# Varying an antibody Fv against a HicA family toxin

The target is an addiction module toxin of the HicA family: MAKLPVVRGDDAIKAFGRTGFSLDHWRGGHAILYHPDGRHLSVPGGRKELKPGTLRTLIRKAGLTVDEFTKLL

The starting binder is an antibody Fv: VH: QVQLVQSGAEVKKPGSSVKVSCKASGGTFSKYIISWVRQAPGQGLEYLGEVIVKDGEANYNKKFKGRVTITADKSTSTAYMELSSLRSEDTAVYYCARREPRTSPLGPNPEYWGQGTMVTVSS VL: DVVMTQSPLSLPVTLGQPASISCRSSQSDSADLLILLLNWFQQRPGQSPRRLIYKASNRDSGVPDRFSGSGSGTDFTLKISRVEAEDVGVYYCMQKYFGSATFGQGTKLEIK

The site centres on a target strand from Ser22 to Arg27, which presents Asp24, His25 and Trp26. Tyr34 and Pro36 flank it on one side. On the other lie loops carrying Gly28, Gly29, Gly45, Gly46 and Arg47, and a helix with Asp10, Ile13 and Lys14.

Binder residues are always marked heavy or light and numbered sequentially along each chain; unmarked residues are the target's. All structures and binding outcomes here are computed, and none has been checked by experiment.

## Round 1: heavy D55N and light D29G

Heavy Asp55 in CDR-H2 forms a salt bridge with Arg27, and light Asp29 in CDR-L1 forms one with Arg47. Predicted binding strength for this variant is far lower than for the start.

It has no reliable docked position, so its contacts cannot be read. Glycine may loosen CDR-L1, but we cannot separate that from the changes in charge.

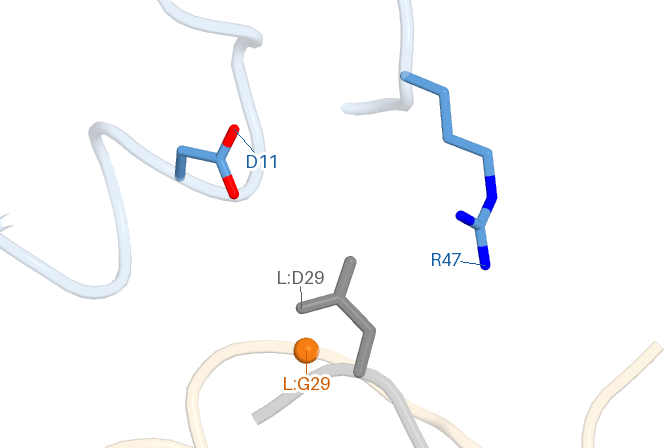
Light D29G laid onto the earlier pose near Asp11 and Arg47, with the old side chain gray, the new residue orange and target residues blue. Throughout, dashed lines are the polar contacts of just the one model drawn; some don't hold up in repeat predictions, and the text doesn't count them.

## Round 2: heavy E57I and heavy N109G

Heavy Glu57 lies against Arg27, while heavy Asn109 in CDR-H3 only grazes Asp24. The computed verdict is greatly reduced binding.

Again the binding geometry is uncertain. Isoleucine may be a poor neighbour for the charged arginine, or glycine may make CDR-H3 too flexible.

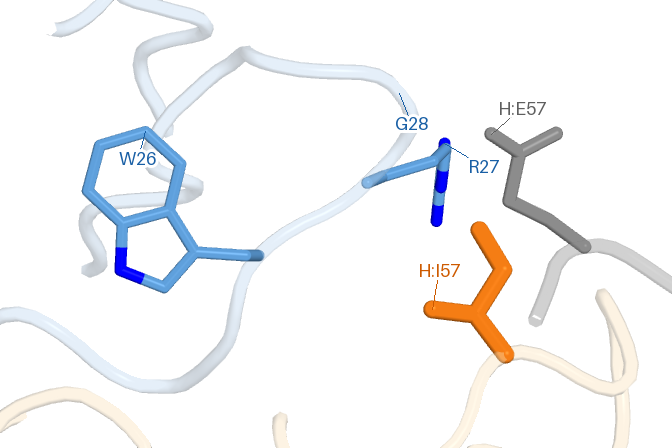
Heavy E57I beside Trp26, Arg27 and Gly28.

## Round 3: heavy P101I and light S30F

Heavy Pro101 in CDR-H3 rests on His25, and light Ser30 in CDR-L1 has no lasting contact. Put simply, the pair is predicted to make the binder stick more tightly, and this becomes the best design so far.

Heavy Ile101 spans His25 and Tyr34, and light Phe30 reaches Asp10. Nearby, heavy Pro105 picks up Ser22 and Tyr34, and heavy Leu106 meets Pro36. Broader packing probably explains the gain, though either mutation could be responsible.

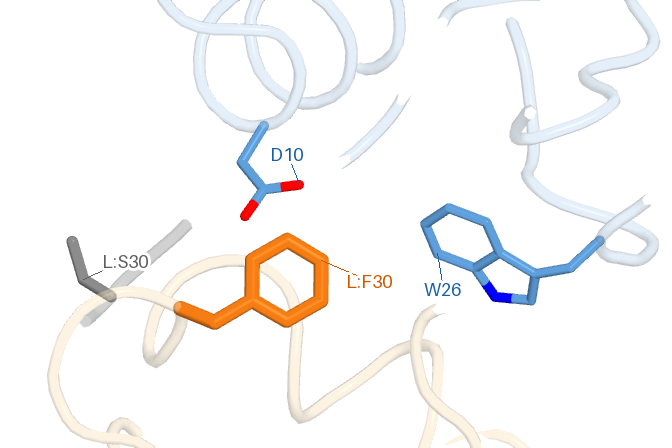
Light S30F near Asp10 and Trp26, with the old binder laid onto the new pose.

## Round 4: light F98L

Light Phe98 in CDR-L3 sits against Trp26, Gly29, Gly45 and Gly46. If we introduce leucine, what we expect to see is tighter binding, so the mutation is carried forward.

Leucine touches the same residues. Elsewhere, heavy Glu57 gains a salt bridge with Arg27, heavy Asn59 hydrogen-bonds to the Gly28 backbone, and light Asp29 leans on Arg47, although heavy Leu106 leaves Pro36. A smaller hydrophobic side chain plausibly lets the neighbouring loops seat better.

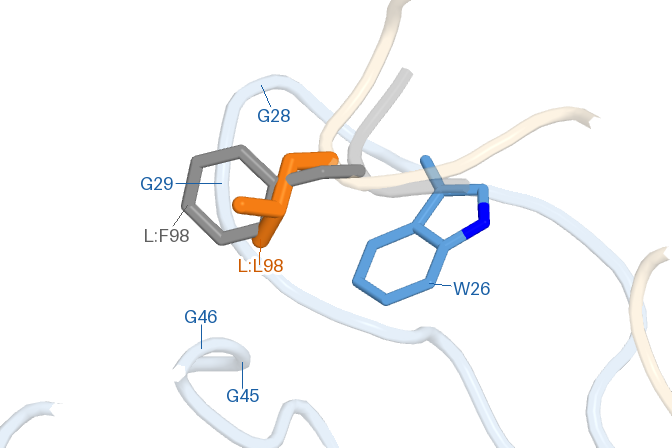
Light F98L among Trp26, Gly28, Gly29, Gly45 and Gly46.

## Round 5: heavy N59G and light G99R

Heavy Asn59 hydrogen-bonds to the backbone of Trp26 and Gly28, and light Gly99 makes a main-chain hydrogen bond with Gly28. Modelled binding strength falls far below that of the best design so far.

No convincing complex emerges. Glycine removes the amide that bonded to the target, and arginine may crowd a close backbone approach; either could suffice.

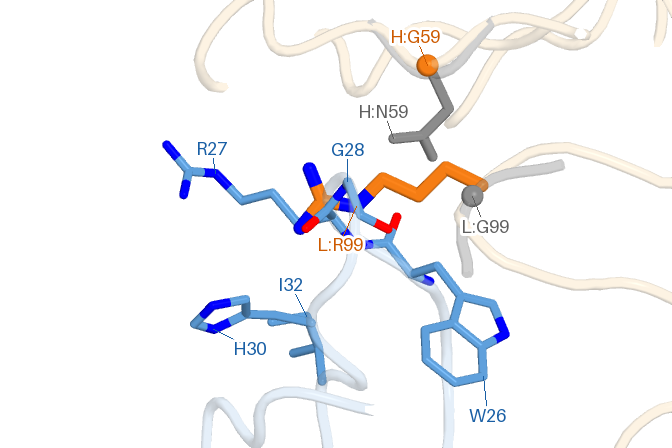
Light G99R and heavy N59G laid onto the earlier pose near Trp26, Arg27 and Gly28.

## Round 6: heavy I33F and light L33I

Heavy Ile33 in CDR-H1 touches His25, while light Leu33 in CDR-L1 covers Asp10, Ile13 and Lys14. The predicted verdict is reduced binding.

Heavy Phe33 still meets His25, but light Ile33 keeps only Asp10. Branching nearer the backbone may fit the helix less well, though the bulkier heavy-chain ring could also contribute.

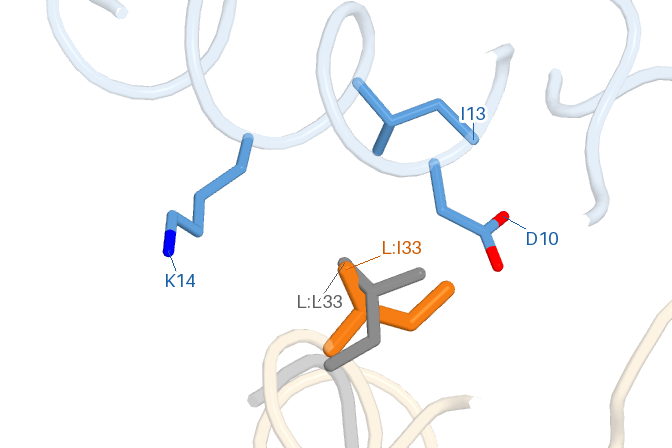
Light L33I beside Asp10, Ile13 and Lys14.

## Round 7: heavy R99N and light K96W

Heavy Arg99 in CDR-H3 forms a salt bridge with Asp24 and hydrogen-bonds to its backbone. The backbone of light Lys96 bonds to Trp26. In short, these mutations are predicted to make the binder hold far less tightly.

Heavy Asn99 has no stable contact, and light Trp96 only brushes Trp26. Packing against Tyr34 and Arg47 also recedes, although light Leu37 gains Leu23. Losing the polar links to the central strand is the likely cost.

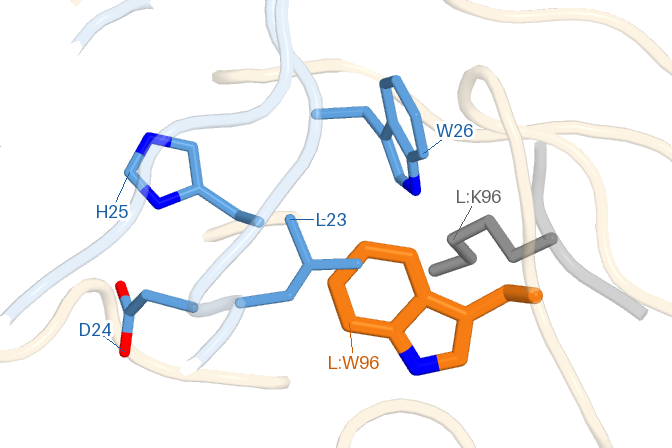
Light K96W beside Leu23, Asp24, His25 and Trp26.

## Round 8: light L33D and light L98A

Light Leu33 lies on the helix, and light Leu98 on Trp26 and the glycine loops. With these substitutions, we expect much looser binding.

Light Asp33 disengages, perhaps repelled by Asp10, which light Ile35 now touches. Light Ala98 keeps Trp26 but seems too short to reach the glycines, and light Lys96 loses its bond to Trp26. Both patches probably suffer from the loss of nonpolar surface.

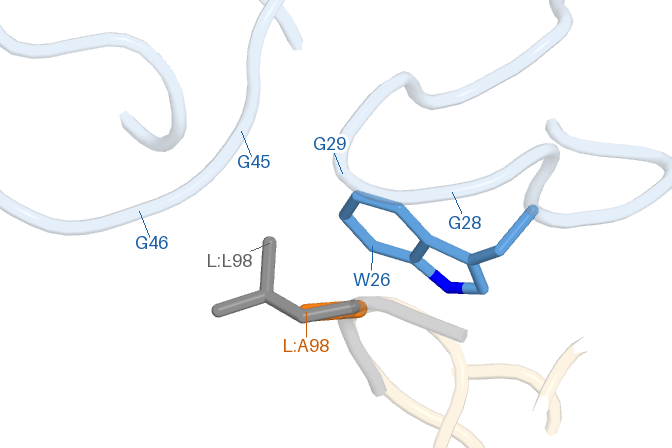
Light L98A with Trp26, Gly29, Gly45 and Gly46.

## Round 9: heavy D55E and light G99Y

Heavy Asp55 pairs with Arg27, and light Gly99 meets Gly28 backbone to backbone. Computed binding strength is far lower than for the best design so far.

The variant cannot be placed with confidence. Glutamate preserves the charge, so suspicion falls on crowding by tyrosine, echoing round 5. Neither round changes light Gly99 alone, however.

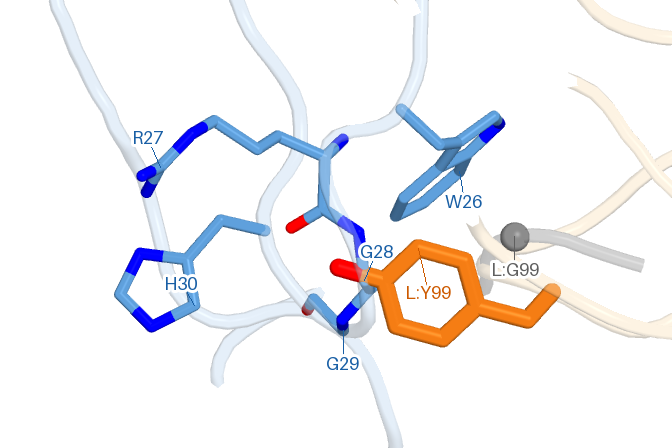
Light G99Y laid onto the earlier pose near Trp26, Arg27, Gly28 and Gly29.

## Round 10: heavy I33V

Heavy Ile33 rests against His25, and valine is one carbon smaller. The modelled verdict is reduced binding.

Heavy Val33 no longer holds a steady contact. As this is the only mutation, isoleucine's extra reach toward the histidine ring probably matters.

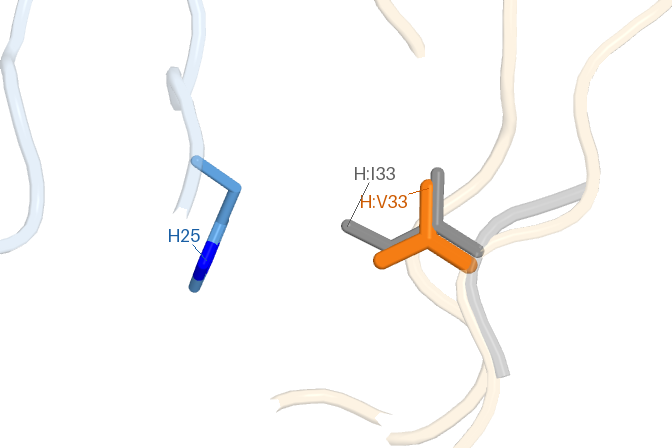
Heavy I33V next to His25.

## Round 11: heavy I101Y and heavy T103Y

Heavy Ile101 contacts His25 and Tyr34, and heavy Thr103 also touches Tyr34. Put simply, the two tyrosines are predicted to make the binder stick less tightly.

Heavy Tyr101 keeps only His25, and heavy Tyr103 scarcely reaches Tyr34. Together the rings may be too bulky to settle where the compact side chains fit.

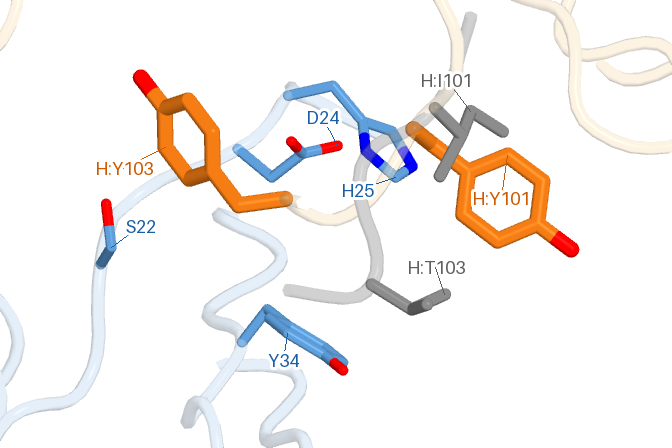
Heavy I101Y and T103Y near Ser22, Asp24, His25 and Tyr34.

## Round 12: light D32G and light L98H

Light Asp32 packs against Lys14 and forms a salt bridge with it, while light Leu98 covers Trp26 and the glycines. If we make both mutations, the prediction is much looser binding.

Light Gly32 hardly meets Lys14, and light His98 retains just Trp26 and Gly45. Light Leu37 gains Leu23, but heavy Glu57 loses its salt bridge, heavy Asn59 its Gly28 bond and heavy Ile101 its Tyr34 contact. The missing charge pair, the more polar ring or both may shift how the whole Fv sits.

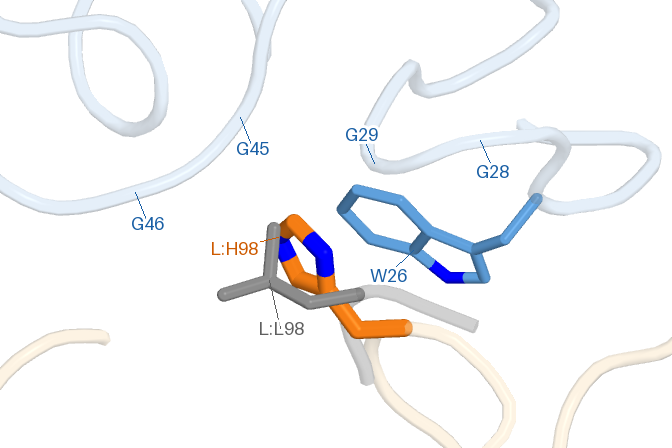
Light L98H with Trp26, Gly29, Gly45 and Gly46.

## Round 13: heavy I101P and light L98Q

Heavy Ile101, on His25 and Tyr34, returns to proline, and light Leu98, on Trp26 and the glycines, becomes glutamine. Predicted binding strength is far below that of the best design so far.

Proline keeps both partners, whereas light Gln98 keeps only Trp26. Light Tyr97 gains a bond to the Gly46 backbone, but heavy Pro105 leaves Ser22 and light Lys55 loses its bond to the Leu23 backbone. Poorer packing on the glycines is a likely cause, though proline may share the blame.

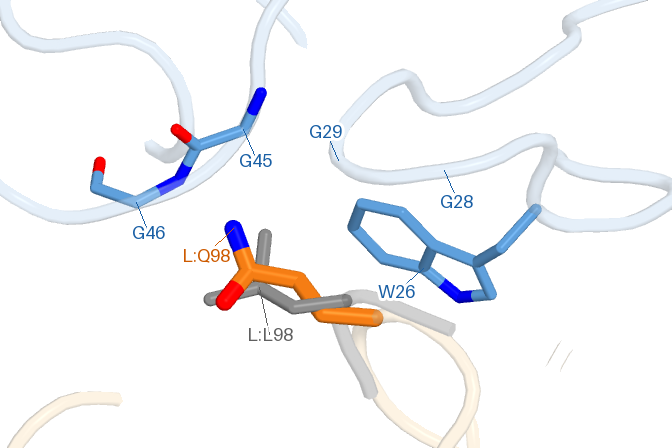
Light L98Q with Trp26, Gly29, Gly45 and Gly46.

## Round 14: heavy Y32L and heavy D55Q

Heavy Tyr32 in CDR-H1 has no persistent target contact, and heavy Asp55 forms its salt bridge with Arg27. The computed verdict is improved binding, and both mutations join the best design so far.

Heavy Leu32 also stays off the target, while heavy Gln55 packs against Arg27. Heavy Glu57 keeps its salt bridge there but loses its packing, and heavy Pro105 leaves Ser22. These contacts do not explain the gain, but they suggest heavy position 55 need not be charged.

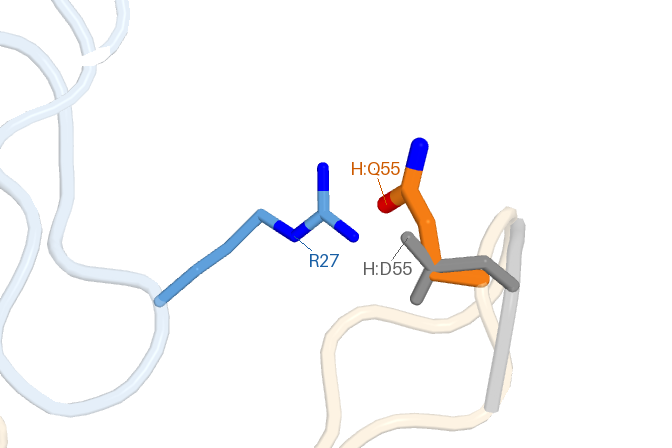
Heavy D55Q next to Arg27.

## Round 15: heavy R99N

Heavy Arg99, which engages both the side chain and backbone of Asp24, now changes alone. Plainly put, the binder is predicted to grip far less tightly.

Asparagine makes no lasting contact, and heavy Thr103 slips off Tyr34. The short, neutral side chain presumably lacks the reach and charge for Asp24. This mutation could account for round 7, though that does not clear light K96W.

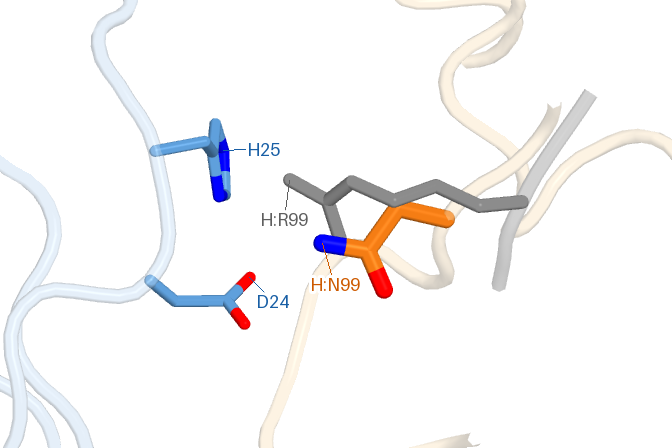
Heavy R99N beside Asp24 and His25.

## Round 16: light F30S and light L98E

Light Phe30 lies against Asp10, and light Leu98 against Trp26 and the glycines. If we introduce this pair, we expect looser binding.

Light Ser30 still touches Asp10 and adds a hydrogen bond. Light Glu98 keeps Trp26 and bonds to the Gly46 backbone, but brings its negative charge near Asp10. Light Lys55 and light Gly99 lose their bonds to the target backbone, while heavy Pro105 regains Ser22 and light Asp29 pairs with Arg8. The new contacts may partly offset the repulsion and lost glycine packing.

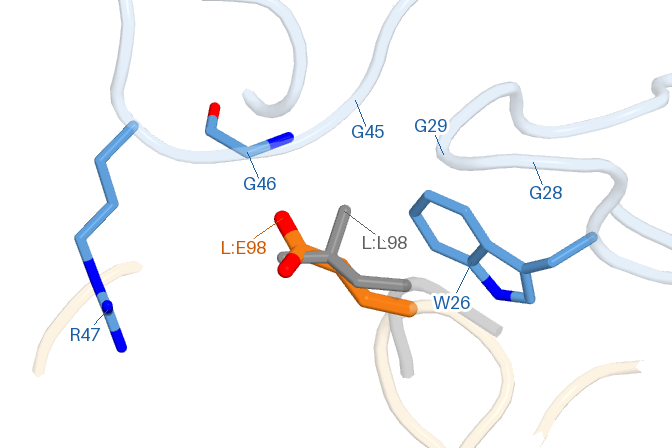
Light L98E with Trp26, Gly29, Gly45, Gly46 and Arg47.

## Round 17: heavy T103E and light Y97N

Heavy Thr103 touches Tyr34. Light Tyr97 in CDR-L3 lies against Trp26 and Asp10 and hydrogen-bonds to the latter. Modelled binding strength is far lower than for the best design so far.

There is no trustworthy arrangement to inspect. Asparagine is probably too short to bridge helix and strand, but the new heavy-chain charge may also matter.

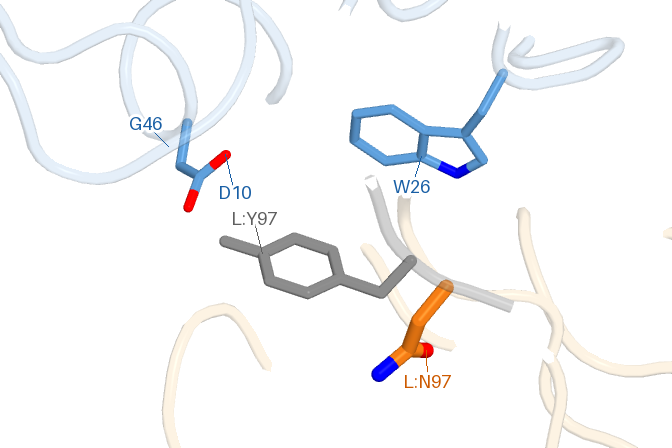
Light Y97N near Asp10, Trp26 and Gly46.

## Round 18: light D29S

Light Asp29 leans on Arg47 and forms a salt bridge with it. The predicted verdict is essentially unchanged binding, and the mutation is not carried forward.

Light Ser29 still touches Arg47 and hydrogen-bonds to it through its own backbone, which apparently makes up for the lost charge pair.

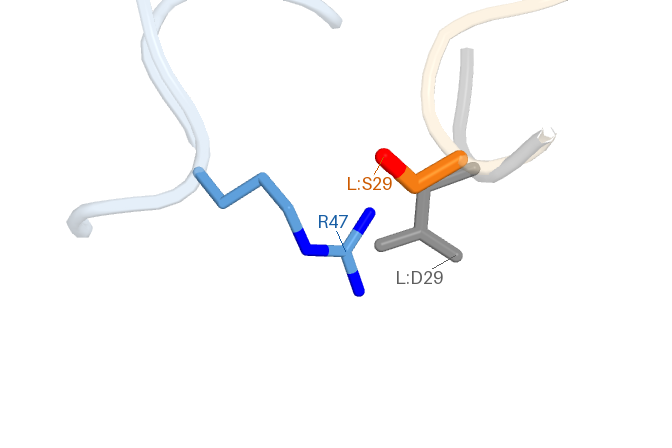
Light D29S next to Arg47.

## The best design and what the target wants

The best design overall comes from round 14: VH: QVQLVQSGAEVKKPGSSVKVSCKASGGTFSKLIISWVRQAPGQGLEYLGEVIVKQGEANYNKKFKGRVTITADKSTSTAYMELSSLRSEDTAVYYCARREIRTSPLGPNPEYWGQGTMVTVSS VL: DVVMTQSPLSLPVTLGQPASISCRSSQSDFADLLILLLNWFQQRPGQSPRRLIYKASNRDSGVPDRFSGSGSGTDFTLKISRVEAEDVGVYYCMQKYLGSATFGQGTKLEIK

It carries heavy Y32L, D55Q and P101I with light S30F and F98L. Its predicted binding is far better than the start's, and the modelled interface is moderately confident.

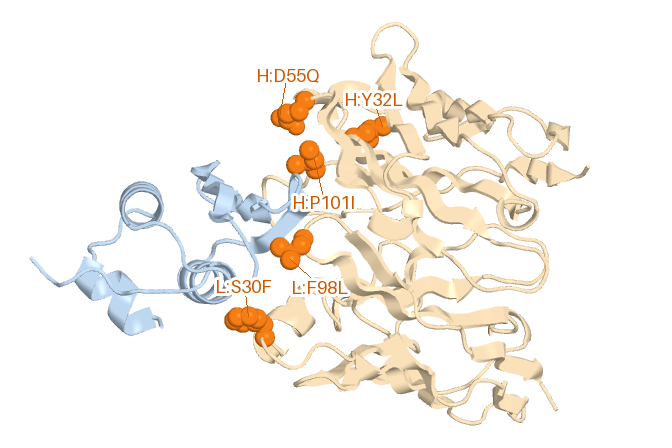
The final complex, with the target pale blue, the binder pale orange and side chains that differ from the start as orange spheres.

The clearest preferences come from single mutations. The predictions favor a long, positive arginine at heavy 99 for Asp24, isoleucine over valine at heavy 33 for His25, and a medium-sized hydrophobic leucine at light 98 for Trp26 and the glycine loops.

Paired mutations give more tentative support to compact side chains at heavy 101 and 103 beside Tyr34, and to heavy Asn59 and light Gly99 for backbone hydrogen bonds around Gly28. Along the helix, they favor light Phe30, Leu33 and Tyr97 for packing, with light Asp32 opposite Lys14. Charge appears optional at light 29, and at heavy 55 while heavy Glu57 pairs with Arg27.

The predictions argue against shortening heavy Arg99 or heavy Ile33. Less firmly, they discourage tiny, polar or acidic residues at light 98, an acid at light 33 and bulk at light 99.